Biochemist: Our minibinder covers a mostly helical surface of phosphoenolpyruvate--glycerone phosphotransferase from the Terrabacteria group, where a hydrophobic patch lies beside a short loop and several polar side chains.

The target sequence is: MIGLAIISHSEKLAEGAAELTREMAQDVPVSFAGGTVDGRLGSSLEKIICAIESVYSDDGVIILFDLGSSVMTAEVAIENMEEYKRSKIHIVDAPLVEGAIVAAIEISSGKSIQEVLDTLKAYKLNKY

The starting binder is: MTREERIAELKDSIRRTYTAIAIAKQAYANTDWHEIKDVLEFLLRLFPEDLKRYRGELAEARAAQ

Structure prediction before any mutation:
Amino acid sequence: MIGLAIISHSEKLAEGAAELTREMAQDVPVSFAGGTVDGRLGSSLEKIICAIESVYSDDGVIILFDLGSSVMTAEVAIENMEEYKRSKIHIVDAPLVEGAIVAAIEISSGKSIQEVLDTLKAYKLNKY
Amino acid sequence: MTREERIAELKDSIRRTYTAIAIAKQAYANTDWHEIKDVLEFLLRLFPEDLKRYRGELAEARAAQ
Repeated sequence: MIGLAIISHSEKLAEGAAELTREMAQDVPVSFAGGTVDGRLGSSLEKIICAIESVYSDDGVIILFDLGSSVMTAEVAIENMEEYKRSKIHIVDAPLVEGAIVAAIEISSGKSIQEVLDTLKAYKLNKY
Repeated sequence: MTREERIAELKDSIRRTYTAIAIAKQAYANTDWHEIKDVLEFLLRLFPEDLKRYRGELAEARAAQ
């Protein structure tokens, strides 16, 4: 099953987004990472690596993020993984909370990674 | 990818889209939050368009024989 990792500068924000996502689709592997190792605003490479690894499978992982600077840390986390995993991990520029709900519904339906990515692109283009 | 593999893949995408519609409808019925309902309504409008596209591609793939 495709895993969903929620990355934020705030641990509370990442955890809250994961909570809402799990309410939509309880069978979907959802992880989160946010804040520094001591719980302040920022990012932790180790937390992000652990979050991605905890939901990783051969079906892949979708990463959603709060702010653009989270992307750089997520890219470094992917670089720290075994090469065969890197192509299966996707950082997606979609609204964090809404994108997580959209992704979770499609992952739960058994859709492929490309189908989920295509839906997230369609959501981003269709503003409320 | 062979034509037969393409046809099988499109059939699977159609099947999974019907599953996604069912999951979205259930979530819609089980949530009280209007903002979450709005996200689910987006999906419920999108999925029929996905079905239309997949069926068209399937018809084209079959006709290419």

How do they fit together?

Structural biologist: All the structures and binding changes here are computed predictions, not experimental observations. The binder's first helix runs past target S108, S109, G110, K111 and E115. Its second lays hydrophobic side chains against target M24, I101, V102, I105 and Y123. Each mutant is compared with the working design, meaning the best so far.

Biochemist: What does R16->S do?

Structural biologist: It is predicted to weaken binding. Binder R16, in the first helix, hydrogen-bonds to the backbone of target G110 and rests against G110 and K111. Serine is probably too short to make that bond, though the mutant cannot be placed reliably.

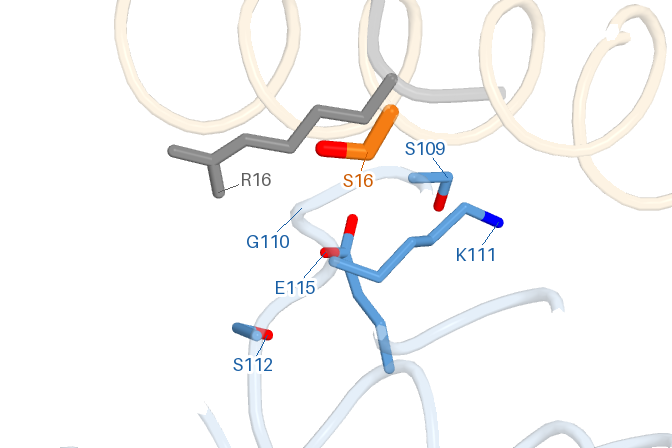
R16->S overlaid on the earlier pose, with the old side chain gray, the new one orange, and target residues including G110 and K111 blue. These views use one predicted model apiece and draw its polar contacts as dashes; some don't hold up in repeat predictions, and the text doesn't count them.

Biochemist: And F42->Y, in the second helix?

Structural biologist: Predicted binding weakens greatly. Binder F42 sits against target A122, Y123 and N126. The added hydroxyl may be hard to accommodate there, but without a dependable pose that is only an inference.

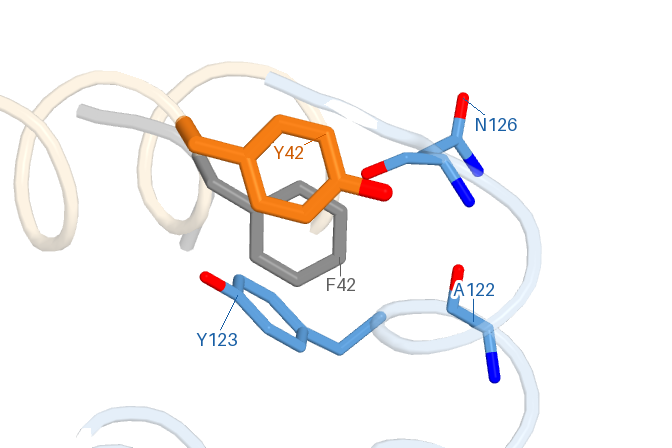
F42->Y overlaid on the earlier pose beside target A122, Y123 and N126.

Biochemist: What about A24->L with A27->D?

Structural biologist: Together they are predicted to weaken binding sharply. Both first-helix alanines graze target I105, and A27 also brushes target M24. The new arrangement is uncertain; leucine could crowd the site, or aspartate could put a charge against a hydrophobic surface.

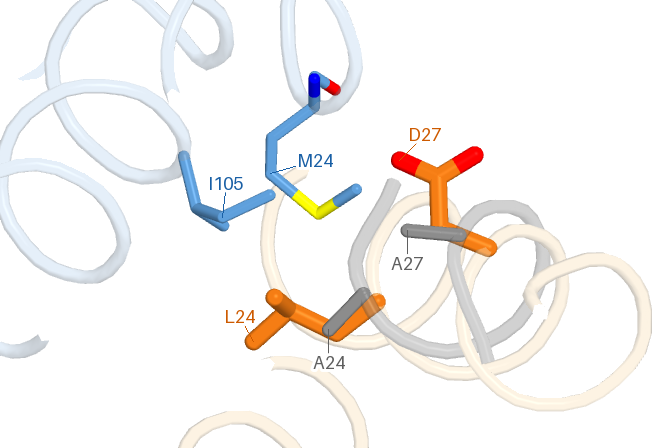
A24->L and A27->D overlaid on the earlier pose near target M24 and I105.

Biochemist: How do I36->W and Y54->R fare together?

Structural biologist: They are expected to weaken binding severely. At opposite ends of the second helix, I36 leans on target M24 and Y54 just reaches target E115. Tryptophan may be too bulky, but no clear pose emerges and neither mutation can be singled out.

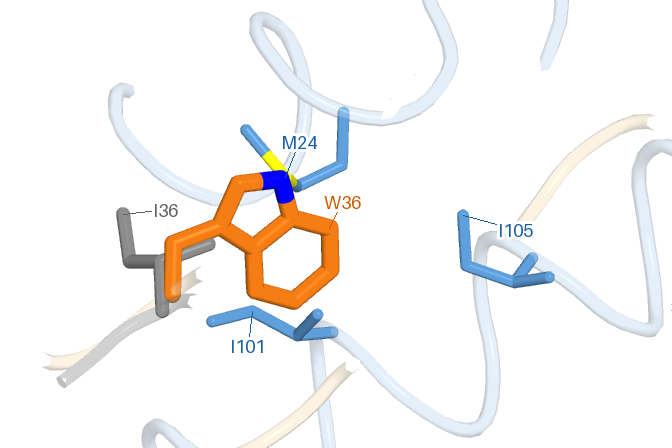
I36->W overlaid on the earlier pose near target M24, I101 and I105.

Biochemist: What happens with R16->A?

Structural biologist: It is predicted to weaken binding, so the start remains the working design. The mutant's placement is unresolved, but alanine, like serine, presumably cannot replace arginine's hydrogen bond to target G110.

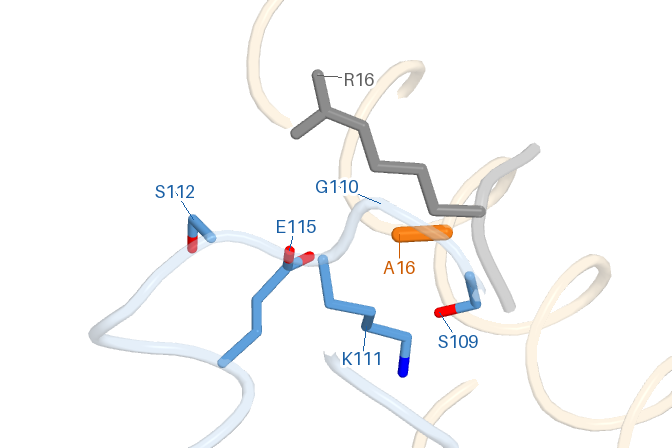
R16->A overlaid on the earlier pose near target G110, K111 and E115.

Biochemist: And I23->K, in the first helix?

Structural biologist: That is predicted to strengthen binding greatly, and it enters the working design. Isoleucine touches target I105, S108 and S109, while lysine keeps only the serines. A flexible chain with a charged tip may suit this polar rim better, although the contacts alone don't explain so large a gain.

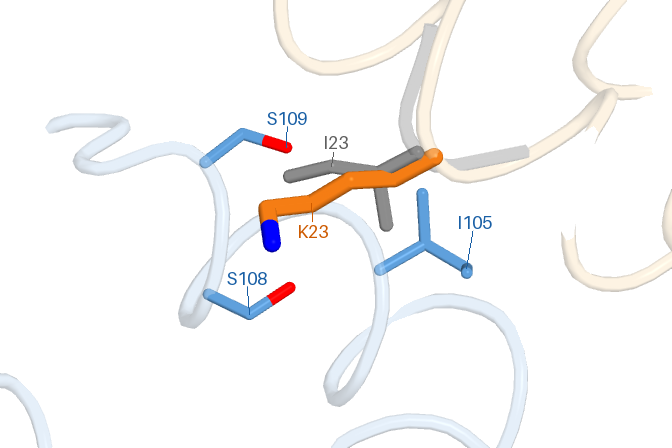
I23->K beside target I105, S108 and S109.

Biochemist: What comes of L43->R with L46->E?

Structural biologist: Modelled binding becomes far weaker. In the second helix, L43 covers target V102 and I105, and L46 meets target T119. There is no trustworthy pose for the mutant, but burying charges where the leucines sit is probably costly.

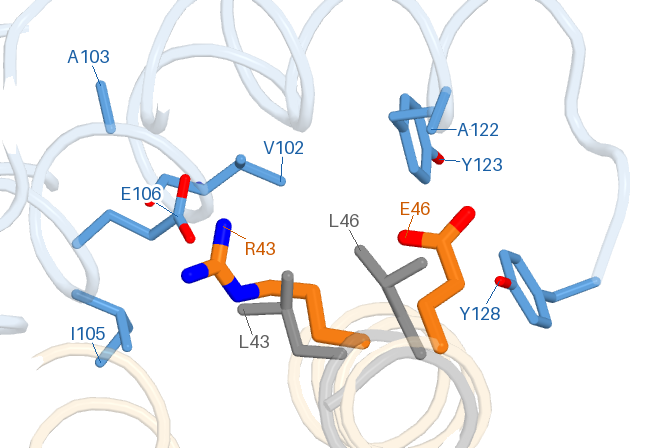
L43->R and L46->E overlaid on the earlier pose, with target V102, I105, E106 and Y123.

Biochemist: And A20->V with R45->K?

Structural biologist: The pair is predicted to weaken binding greatly. Binder A20 only skims target I105, S109 and K111; valine presses against S108 and S109, and the binder shifts. Despite some new contacts elsewhere, binder S13 loses its hydrogen bond to target E115, and binder R16 its bond to target G110. Neither residue at binder position 45 makes a lasting contact, so valine's bulk is the likelier cause, though it is not isolated.

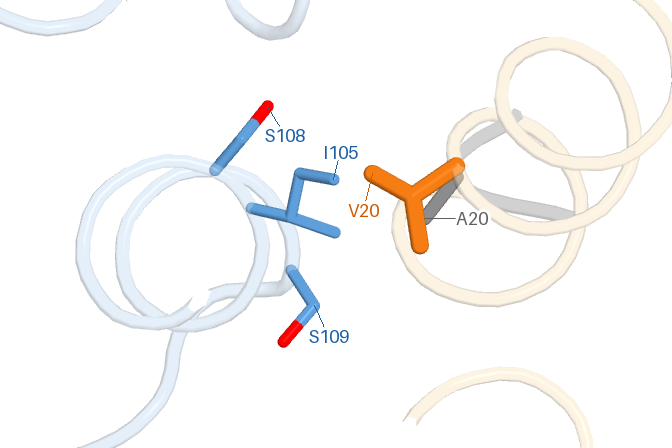
A20->V near target I105, S108 and S109, with the old binder overlaid on the new pose.

Biochemist: Suppose K23->I is combined with F42->R?

Structural biologist: A large weakening of binding is predicted, with no reliable pose. This undoes the favorable lysine beside target S108 and S109 and removes the ring lying against target A122 and Y123. Both changes may contribute.

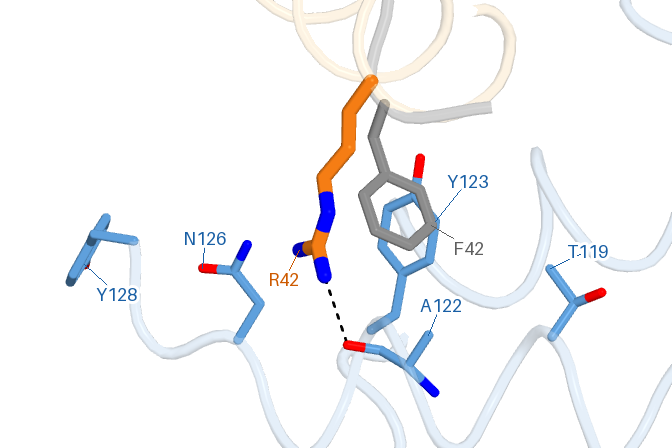
F42->R with target T119, A122, Y123, N126 and Y128.

Biochemist: What about F42->R alone?

Structural biologist: Even alone, it is predicted to weaken binding sharply. Arginine still touches target Y123 and hydrogen-bonds to the A122 backbone. However, binder L40 leaves target I105, binder L46 moves from target T119 to Y123, and binder R16 loses its bond to target G110. The new bond apparently cannot offset that disruption.

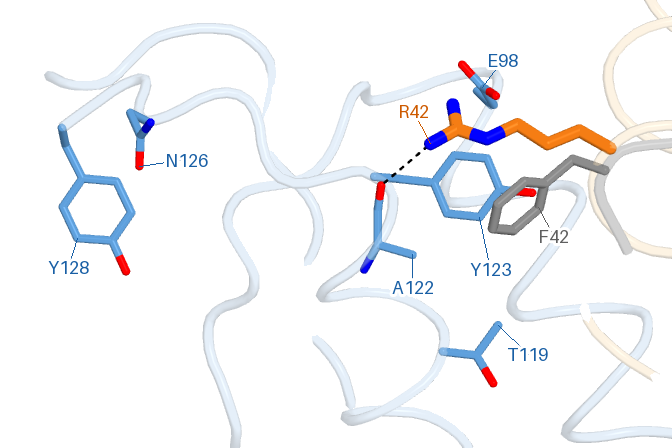
F42->R among target residues including E98, A122 and Y123.

Biochemist: How about F47->Y with E49->V?

Structural biologist: These second-helix mutations are predicted to strengthen binding, and both are carried forward. Tyrosine keeps phenylalanine's contact with target E106 and adds a hydrogen bond to it, a natural pairing of hydroxyl and carboxylate. Binder position 49 has no persistent contact before or after, so tyrosine is the more plausible contributor, without proof. Meanwhile, binder R16 loses its hydrogen bond to target G110.

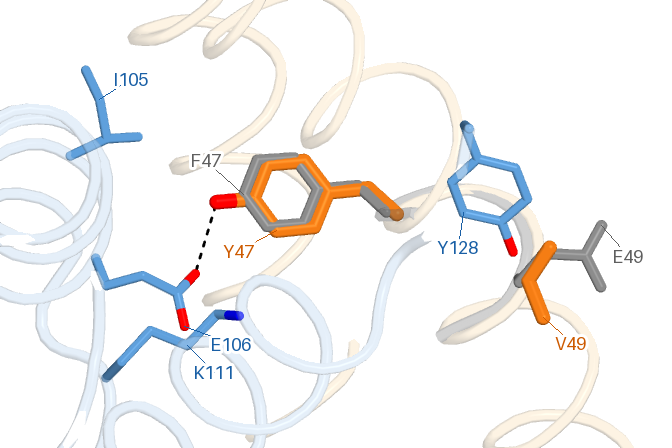
F47->Y and E49->V, with target I105, E106, K111 and Y128.

Biochemist: What does R16->S do alongside L46->M?

Structural biologist: The combination is predicted to strengthen binding, and both join the working design. Serine gives up arginine's contact with target G110 and its salt bridge to E115, but stays against K111. Methionine, like leucine, rests on target T119. Hydrogen bonds appear from binder T17 to target K111 and from binder Y54 to target E115. Arginine may be more dispensable with its backbone bond already gone, or methionine may outweigh its loss.

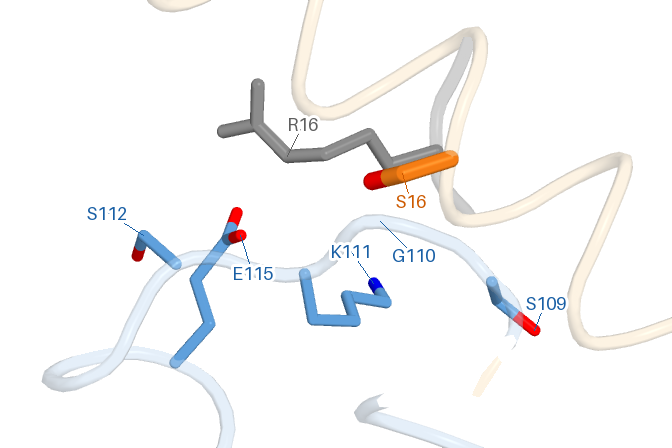
R16->S beside target G110, K111 and E115.

Biochemist: And K23->H with F42->L?

Structural biologist: They are expected to weaken binding greatly, and the pose is uncertain. Histidine may not follow lysine along target S108 and S109, while leucine lacks the flat ring that now meets target A122, Y123 and Y128. Their effects can't be separated.

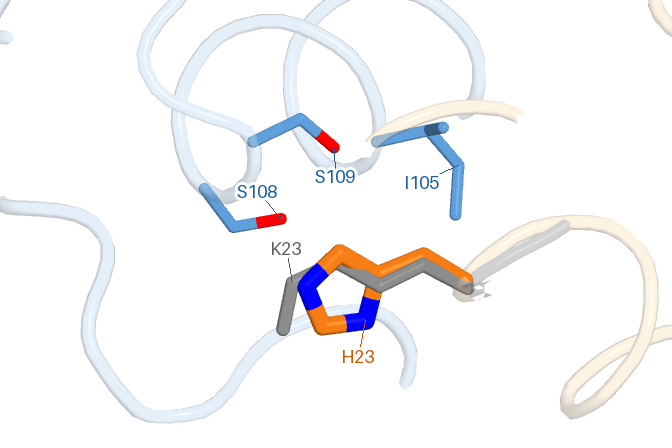
K23->H overlaid on the earlier pose near target I105, S108 and S109.

Biochemist: What about S16->R with L43->G?

Structural biologist: Predicted binding is much weaker, with no settled placement. Arginine replaces the serine touching target K111, and glycine removes the side chain covering target V102 and I105. Since earlier working designs accommodate arginine, I suspect glycine, which also tends to destabilize helices.

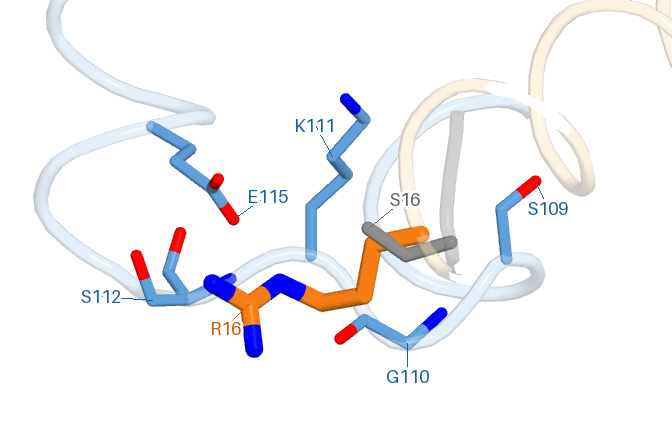
S16->R overlaid on the earlier pose near target G110, K111 and E115.

Biochemist: How does F42->R fare in the current working design?

Structural biologist: It is predicted to weaken binding. Arginine again bonds to the backbone of target A122 and touches Y123, but lacks phenylalanine's contact with Y128. Other contacts form, including a backbone hydrogen bond between binder V39 and target Y123, yet binder I36 and L40 come away from target M24 and I105. Losing that hydrophobic packing may outweigh the gains.

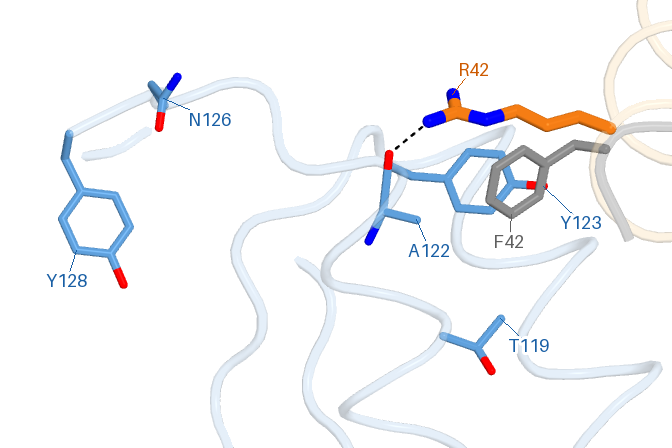
F42->R beside target A122, Y123 and Y128.

Biochemist: And F42->R together with K23->Y?

Structural biologist: That is predicted to weaken binding severely. No firm pose is available, but a bulky ring by target S108 and S109 may add to the cost of removing phenylalanine from target A122, Y123 and Y128.

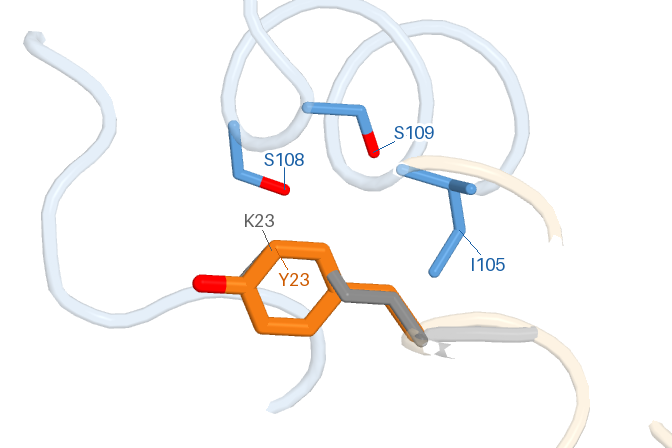
K23->Y overlaid on the earlier pose near target I105, S108 and S109.

Biochemist: What does T19->L do?

Structural biologist: It greatly weakens predicted binding. Threonine, in the first helix, lies against target S109, whereas leucine meets target V102 and Y123 in a different pose. The larger hydrophobic side chain may fit the polar rim poorly and favor another orientation.

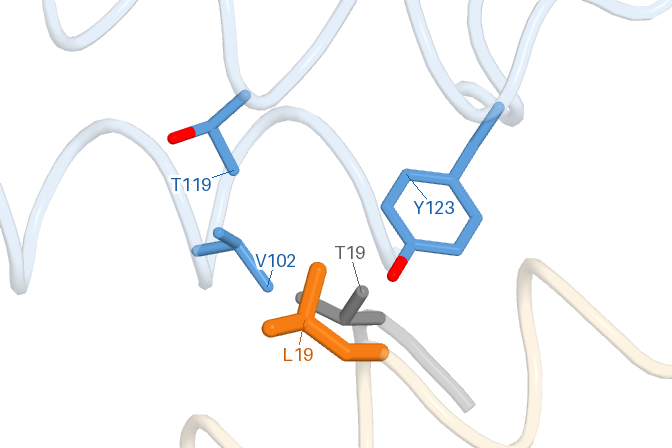
T19->L near target V102, T119 and Y123, with the old binder overlaid on the new pose.

Biochemist: And Y54->W?

Structural biologist: Predicted binding is essentially unchanged, so tyrosine stays. Its hydrogen bond to target E115 gives way to tryptophan's glancing contacts with K111 and E115, suggesting that this bond is not essential.

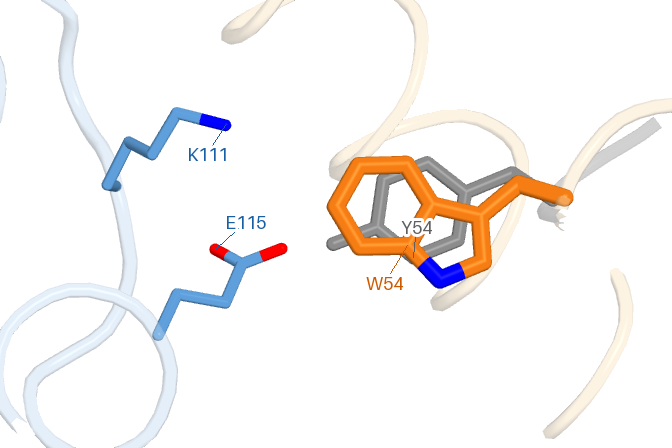
Y54->W beside target K111 and E115.

Biochemist: Which design ranks highest overall?

Structural biologist: The one carrying R16->S, I23->K, L46->M, F47->Y and E49->V. It has a confidently modelled interface and is predicted to bind far more strongly than the start.

Its sequence is: MTREERIAELKDSIRSTYTAIAKAKQAYANTDWHEIKDVLEFLLRMYPVDLKRYRGELAEARAAQ

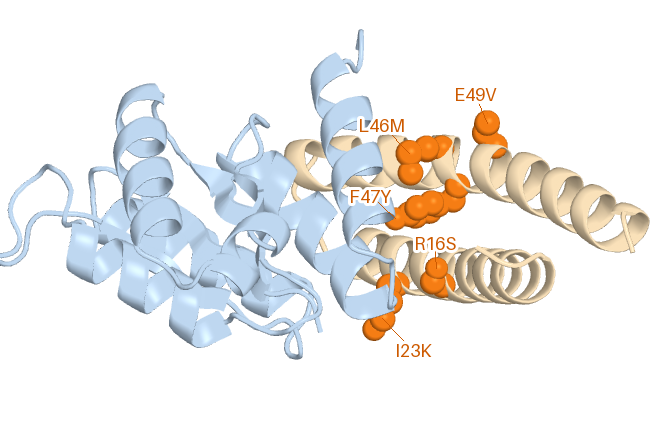
The whole final complex, with the target pale blue, the binder pale orange, and side chains that differ from the start as orange spheres.

Biochemist: So what does this target want from a binder?

Structural biologist: The predictions favor a hydrophobic face on the binder's second helix: I36, V39, L40 and L43 over target M24, I101, V102 and I105, with phenylalanine at 42 against target A122, Y123 and Y128. Methionine at 46 on target T119 and tyrosine at 47 bonding to target E106 also fit, though each is favored only as part of a pair.

On the first helix, they favor lysine at 23 beside target S108 and S109, and small polar residues at 13, 17 and 19 facing target E115, K111 and S109. The choice between arginine and serine at 16 depends on the rest of the design.

They disfavor tyrosine or arginine at binder position 42 and leucine at 19. Paired mutations also caution against charge or glycine at 43, charge at 27 or 46, and extra bulk at 20, 24 or 36. A new hydrogen bond appears most useful when the hydrophobic packing around it survives.